# A minibinder against very short patch repair endonuclease

The binder covers one face of a helix in bacterial very short patch repair endonuclease. This surface runs from a polar stretch of threonines and charged side chains to a patch of alanine and methionine, where the helix ends in a loop.

Target sequence: MSSNPLRSAGKRNSSKAKPPPLTRSENMSRIRGKDTKPELAVRRALWAAGLRYRLHDKRLPGHPDLVFPARRAVVFVHGCFWHCHEGCANFRIPKTRADWWRAKLARNKTRDTEVRAALEMAGWRVIVIWECEVANGVRLDAVVNEIRAISRQERHTERN

Starting binder, 94 residues: DLRELFEEAADGRGFEEFLRALLETLEREGLREIETAFTMAWKYLFKYGLAYIRRRVAAGEDEEAARRRALRFVKRVMRAVRERLERAARERAQ

Computed backbone of the complex, before any changes:
């Protein structure tokens, strides 16, 4: 029995109830099953830097954790094991059934490649931050700067 | 030329010719594992898809339409690639 099915099941709840990020940091104890600790830390840092995002847009390939529509950018907060963060202490192939795990993780890499390609072909900038990087203030500053450098796009003319 | 075949197929001409050429290219590169072949196929299709989008936009096509057309085509190709490679893998295991 997989150790993570219960967490996946909790993530099936609709995210429509998540408002714009203003309330995310206040009610974490009541958070739905989608807001992981690394994801919340990234959201806090980006919000504090004045960047305003939407959460978990299911219409986009891969259901990015954070979406910046005006800049046409997405952020994924990747778990180091599941997304194969090479060279990371958090990524080690289990010794038991190692060939099975290599095949499983290879399929995840294919899916990540597919998701990135689909987003980039649709004109989205794709930014990845790894869970092991989240406490790194230098990395979070670099992500903030990358997003700020993206010109805002005029999608349907001016605001109404 | 694989890039040229991509563009013709994306414009509705010669899908099977492009698919065969792509599969032959993947085989020549000695891709022994099916998931590695899928990843490489995505990388080829992404490269050619972006180039195709840029050329159509430079020729005056609406950018959103060019992107939607290219992405739809790439997904169709990948579906066919998966079907062909998965079938071949099953046949080798027999």
């Amino acid at each position: 029995m997989s150790s993570n099915p219960l967490r996946s099941a909790g993530k099936r709840n609709s995210s429509k109830a998540k408002p714009p990020p203003l309330t995310r940091s206040e009610n974490m104890s009541r958070i739905r099953g989608k807001d992981t600790k690394p994801e919340l830390a990234v959201r806090r840092a980006l919000w504090a830097a004045g960047l305003r995002y939407r959460l978990h847009d299911k219409r986009l390939p891969g259901h990015p954790d954070l979406v910046f529509p005006a800049r046409r950018a997405v952020v994924f907060v990747h778990g180091c094991f599941w997304h194969c963060h090479e060279g990371c202490a958090n990524f080690r192939i289990p010794k038991t059934r190692a060939d099975w795990w290599r095949a499983k993780l290879a399929r995840n890499k294919t899916r990540d490649t597919e998701v990135r390609a689909a987003l980039e072909m649709a004109g989205w900038r794709v930014i990845v931050i790894w869970e092991c990087e989240v406490a790194n203030g230098v990395r979070l500053d670099a992500v903030v700067n990358e997003i700020r450098a993206i010109s805002r796009q005029e999608r349907h003319t001016e605001r109404n | 030329d694989l890039r040229e075949l991509f563009e013709e197929a994306a414009d509705g001409r010669g899908f099977e010719e492009f698919l065969r050429a792509l599969l032959e290219t993947l085989e020549r590169e000695g891709l022994r594992e099916i998931e590695t072949a899928f990843t490489m196929a995505w990388k080829y299709l992404f490269k050619y898809g972006l180039a195709y989008i840029r050329r159509r936009v430079a020729a005056g096509e609406d950018e959103e339409a060019a992107r939607r057309r290219a992405l739809r085509f790439v997904k169709r190709v990948m579906r066919a690639v998966r079907e062909r490679l998965e079938r071949a893998a099953r046949e080798r295991a027999q």

Binder helix 3 lies along the target helix, with E35 and T39 hydrogen-bonded to target T110, and F46, L50 and I53 around target M121. Helix 4 brings R67, L71 and V74 to the same end. Each mutant is made from the running best and compared with it. All structures, and all gains, losses and ties, are computed estimates rather than measurements.

## The two ends of the target helix

E64A+L71D is predicted to be very harmful. In the starting binder, E64 forms a salt bridge with target R72 and L71 rests on target A118. The mutant cannot be placed reliably. Losing the ion pair could matter, as could putting a carboxylate against a nonpolar surface.

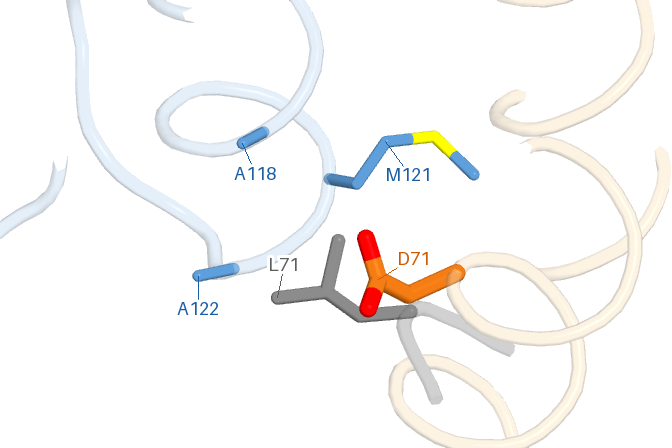
Binder L71D beside target A118, M121 and A122, with the old side chain gray, the new one orange and target residues blue. Only one of the repeated predictions is pictured each time, with dashes for its possible hydrogen bonds; the discussion ignores those that don't recur across predictions.

A70L+A89E is also predicted to do great harm. Binder A70 only grazes target M121, and A89 has no lasting contact. Leucine may crowd the methionine, but the mutant has no dependable pose, and the old contacts do not explain so large a loss.

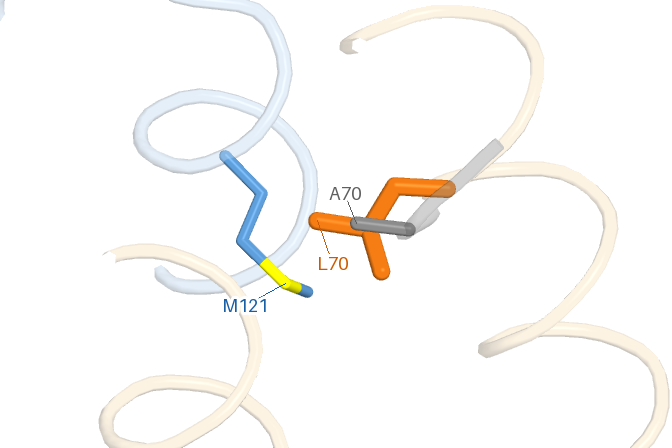
Binder A70L next to target M121.

For E35R+T39F, the prediction is strongly harmful. Binder E35 lies against target A106 and R107, T39 lies against target T113, and both hydrogen-bond to T110. No convincing complex emerges, plausibly because a reversed charge and a bulky ring without a hydroxyl fit this polar cluster poorly.

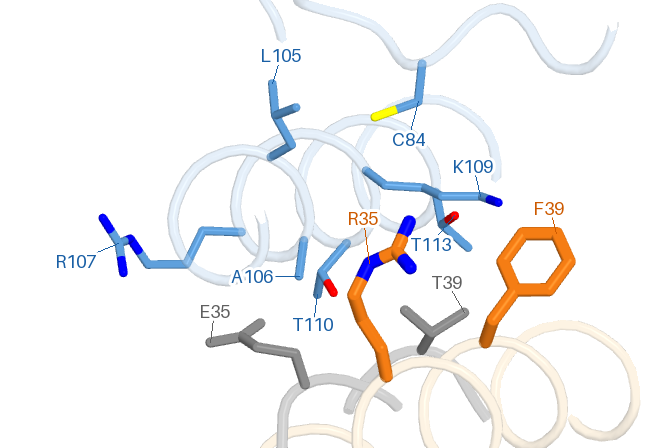
Binder E35R+T39F among target residues including A106, R107, T110 and T113.

L50T+R67K comes out as very harmful in the prediction. Binder L50 touches target M121, while R67 lies along M121, A122 and G123 and hydrogen-bonds to the M121 backbone. The mutant's placement is uncertain. Threonine offers less nonpolar surface, and lysine keeps the charge without the guanidinium group, so either could be responsible.

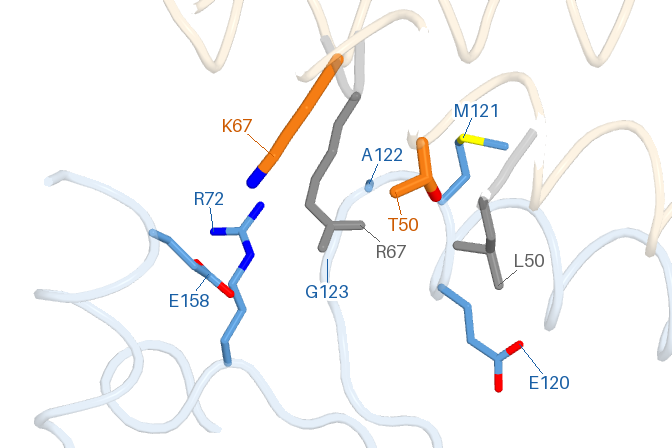
Binder L50T+R67K with target residues including E120, M121, A122 and G123.

E35L+L71S is predicted to be highly harmful, leaving the starting design as the running best. Leucine cannot reproduce the side-chain hydrogen bond from binder E35 to target T110, and serine would cover target A118 less well than L71. Weakening both ends may be why no reliable pose appears.

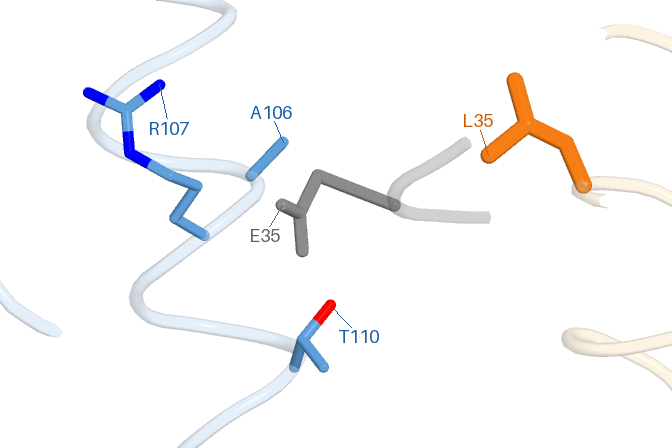
Binder E35L, laid onto the earlier pose, near target A106, R107 and T110.

## Helix 3 along the target helix

K43R+Y44L is predicted to be helpful and becomes the running best. Binder K43 leans on target T113, whereas R43 sits near target K109, a like charge. Position 44 has no persistent target contact as either tyrosine or leucine. These contacts do not explain the gain, and neither substitution can be credited alone.

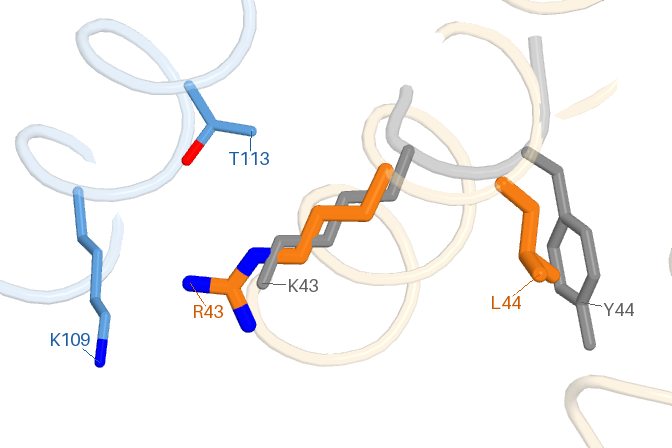
Binder K43R+Y44L with target K109 and T113.

Adding F38K+F46G is predicted to be very helpful, and both substitutions are carried forward. In the preceding design, binder F38 only brushes target T110, while K38 settles against it. F46 covers target A117, E120 and M121, whereas glycine hardly reaches A117 and M121.

Around them, binder L50 gains contact with target E120 and I53 with M121, while L71 loses contact with M121 and R82 loses its salt bridge to target E114. Removing the ring may let helix 3 sit better against the target, although that effect cannot be separated from the lysine's.

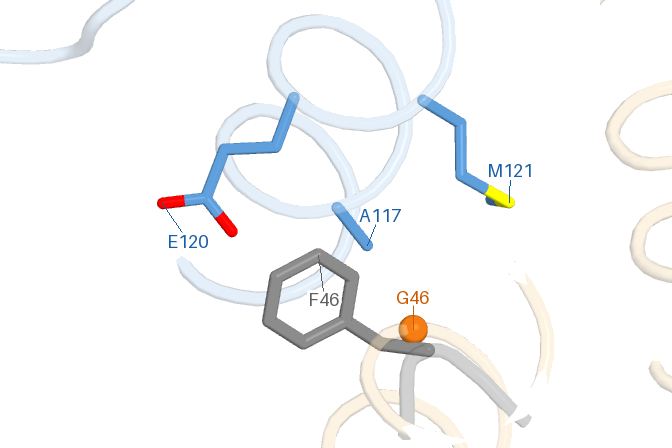
Binder F46G opposite target A117, E120 and M121.

R43E+E83R is predicted to be harmless but no better, so it is not kept. Binder E43 removes the like-charge pairing with target K109 and lies against T113, while binder T39 picks up contact with K109. Position 83 makes no regular contact either way. The apparently better charge match brings this pair no net benefit.

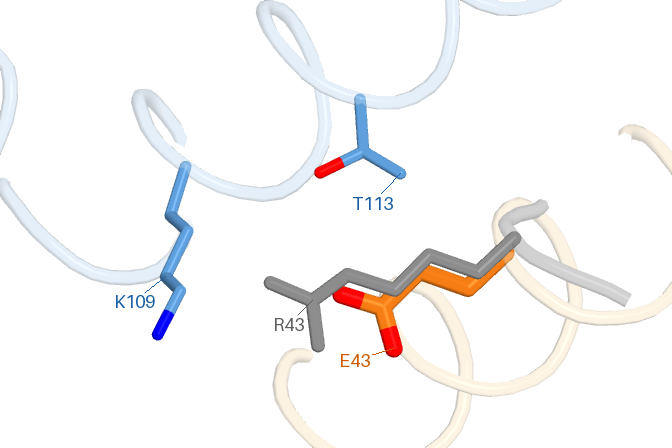
Binder R43E near target K109 and T113.

## The helix end and the threonine patch

A very harmful effect is predicted for E35W+R67W. In the running best, binder R67 hydrogen-bonds to the backbone of target E120 and M121, a natural arrangement where a helix end exposes carbonyls, and E35 still holds target T110. Bulky indoles probably reproduce neither interaction, and the mutant finds no clear position.

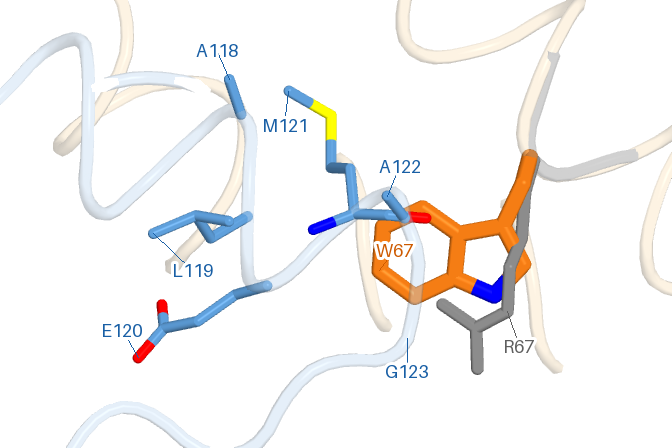
Binder R67W, laid onto the earlier pose, beside target A118 through G123.

E33I+R67Y is likewise predicted to be strongly harmful. Binder loop residue 33 loses its faint contact with target A106, and the pose shifts. Y67 lies against target R24, the arginine's backbone hydrogen bonds are gone, and binder L50 leaves target E120. This suggests that R67 helps set the binder's position, though it is not changed alone.

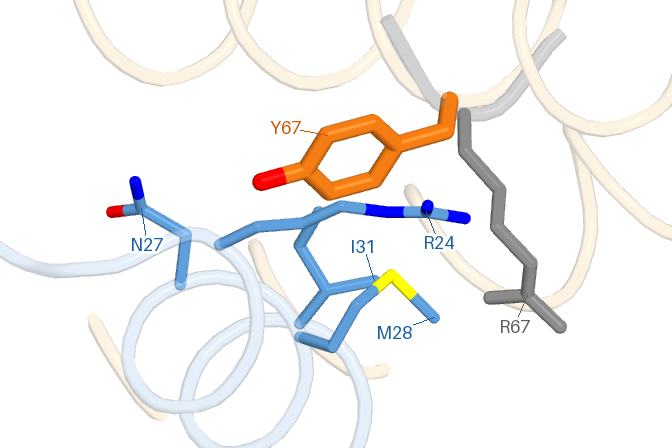
Binder R67Y, with the old binder laid onto the new pose, near target R24, N27, M28 and I31.

With W42N+R67H, the predicted harm is again large. Binder W42 spans target T113 and E114, a surface that asparagine would cover poorly, and histidine is probably too short to reach the backbone as R67 does. There is no trustworthy pose in which to check either idea.

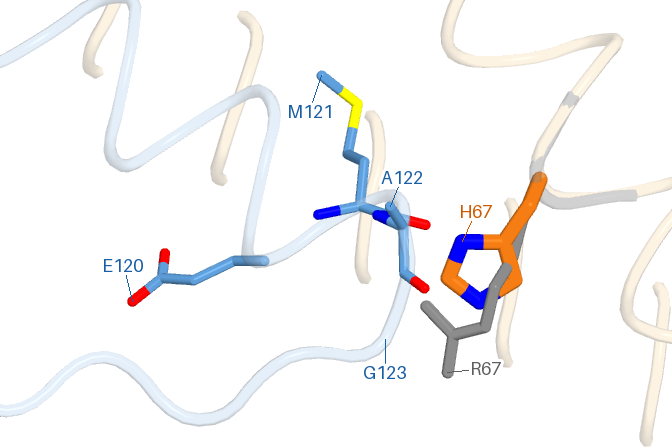
Binder R67H, laid onto the earlier pose, with target E120 through G123.

E35Q+V74E is predicted to be severely harmful. Glutamine keeps the shape of binder E35 at target T110 but drops its charge, while glutamate introduces a charge where binder V74 meets target M121. The complex is poorly defined, so the conservative-looking E35Q can be neither blamed nor cleared.

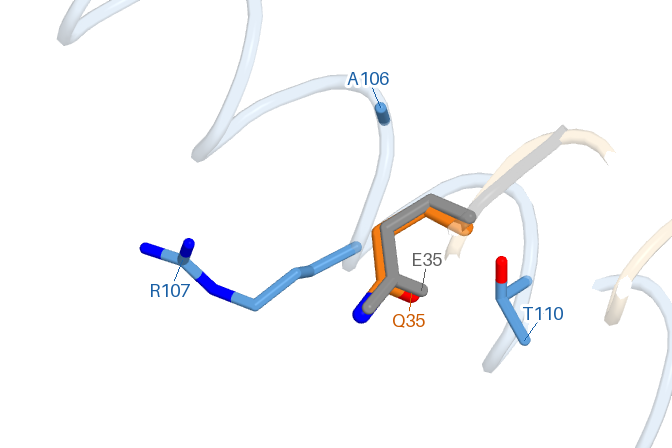
Binder E35Q, laid onto the earlier pose, facing target A106, R107 and T110.

## Side chains around target T110, A118 and M121

R32F+K38Q is predicted to be neutral, and the running best stands. Binder loop position 32 has no stable target contact before or after, and Q38 only skims target T110, where lysine makes fuller contact. That lysine contact therefore seems dispensable.

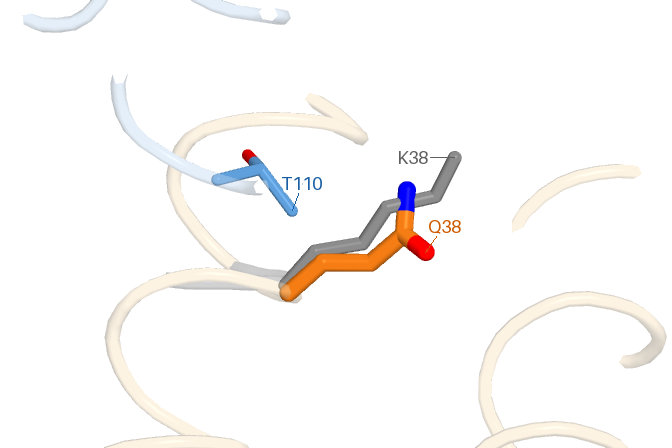
Binder K38Q beside target T110, with the old binder laid onto the new pose.

The prediction for K38H+L71F is harmless, without a gain, and it is not carried forward. Binder H38 makes only slight contact with target T110, while T39 gains a hydrogen bond to that residue's backbone. F71 keeps target A118 and also reaches M121, so this site appears to have room for a larger nonpolar group.

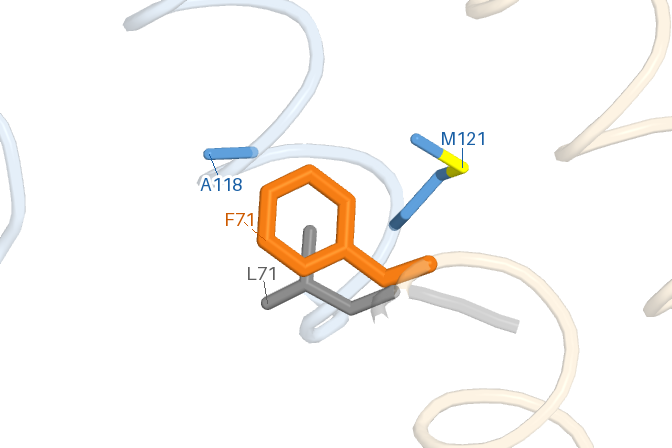
Binder L71F against target A118 and M121.

W42H+R67F is predicted to be very harmful. Histidine offers target T113 and E114 a smaller ring than binder W42 does, and the phenylalanine side chain cannot donate the hydrogen bonds of R67. Either loss could account for the lack of a credible pose.

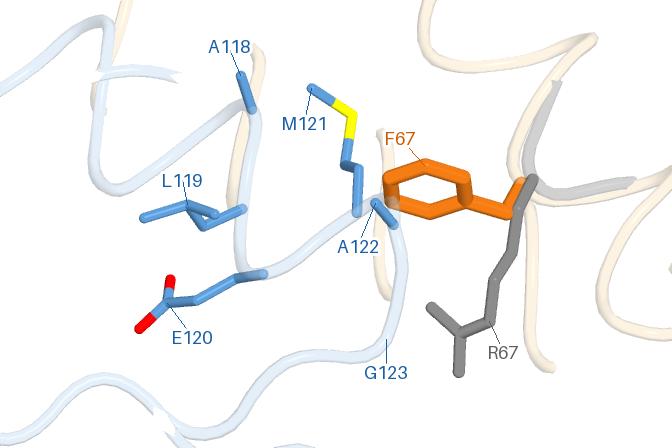
Binder R67F, laid onto the earlier pose, alongside target A118 through G123.

For T39Y+G49I, great harm is predicted. Binder T39 fits against target T113 while hydrogen-bonding to T110, and G49 just reaches target M121. The mutant has no settled placement. Both substitutions add considerable bulk, which may hold the helices apart.

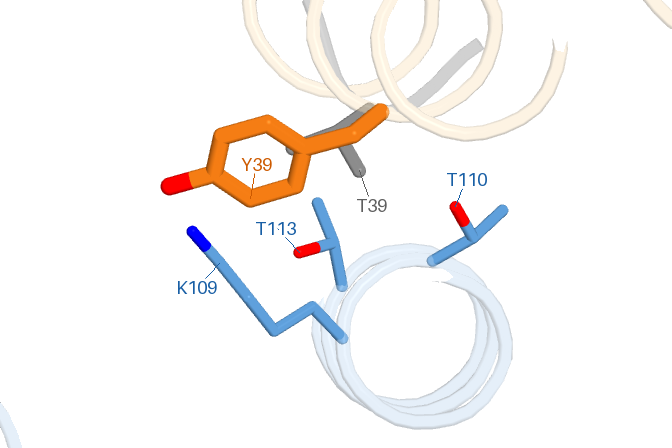
Binder T39Y with target K109, T110 and T113.

## The whole interface

The best design overall is the starting binder with F38K+K43R+Y44L+F46G. Together these substitutions are predicted to be very helpful, and the interface is modelled with confidence.

Final binder: DLRELFEEAADGRGFEEFLRALLETLEREGLREIETAKTMAWRLLGKYGLAYIRRRVAAGEDEEAARRRALRFVKRVMRAVRERLERAARERAQ

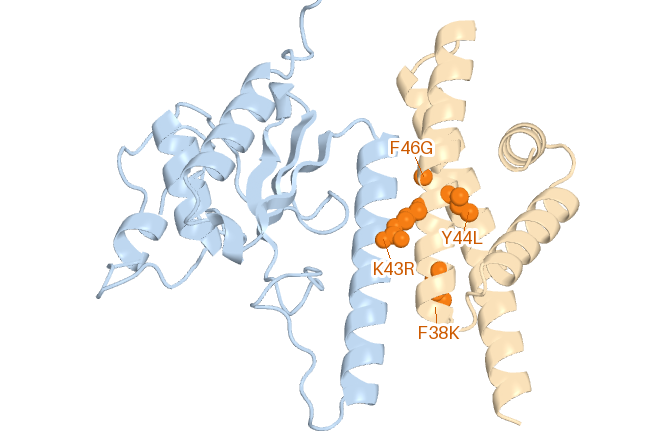
The final complex, with the target pale blue, the binder pale orange and side chains that differ from the start as orange spheres.

The predictions favor polar anchors at both ends of the target surface. At one end, binder E35 and the small hydroxyl-bearing T39 hydrogen-bond to target T110. At the other, binder R67 engages the backbone of target E120 and M121. They also favor a broad ring at binder position 42, over target T113 and E114, and nonpolar side chains at 50, 53, 71 and 74, around target A118 and M121. Glycine at 46 is preferred to phenylalanine, at least when introduced with K38, while positions 38 and 43 accept several polar residues and 71 accepts phenylalanine.

The predictions argue against replacing the anchors, shrinking W42, putting polar groups at 50, 71 or 74, and adding bulk at 39, 49 or 70. Because the substitutions come in pairs, each of these single-position preferences remains an inference.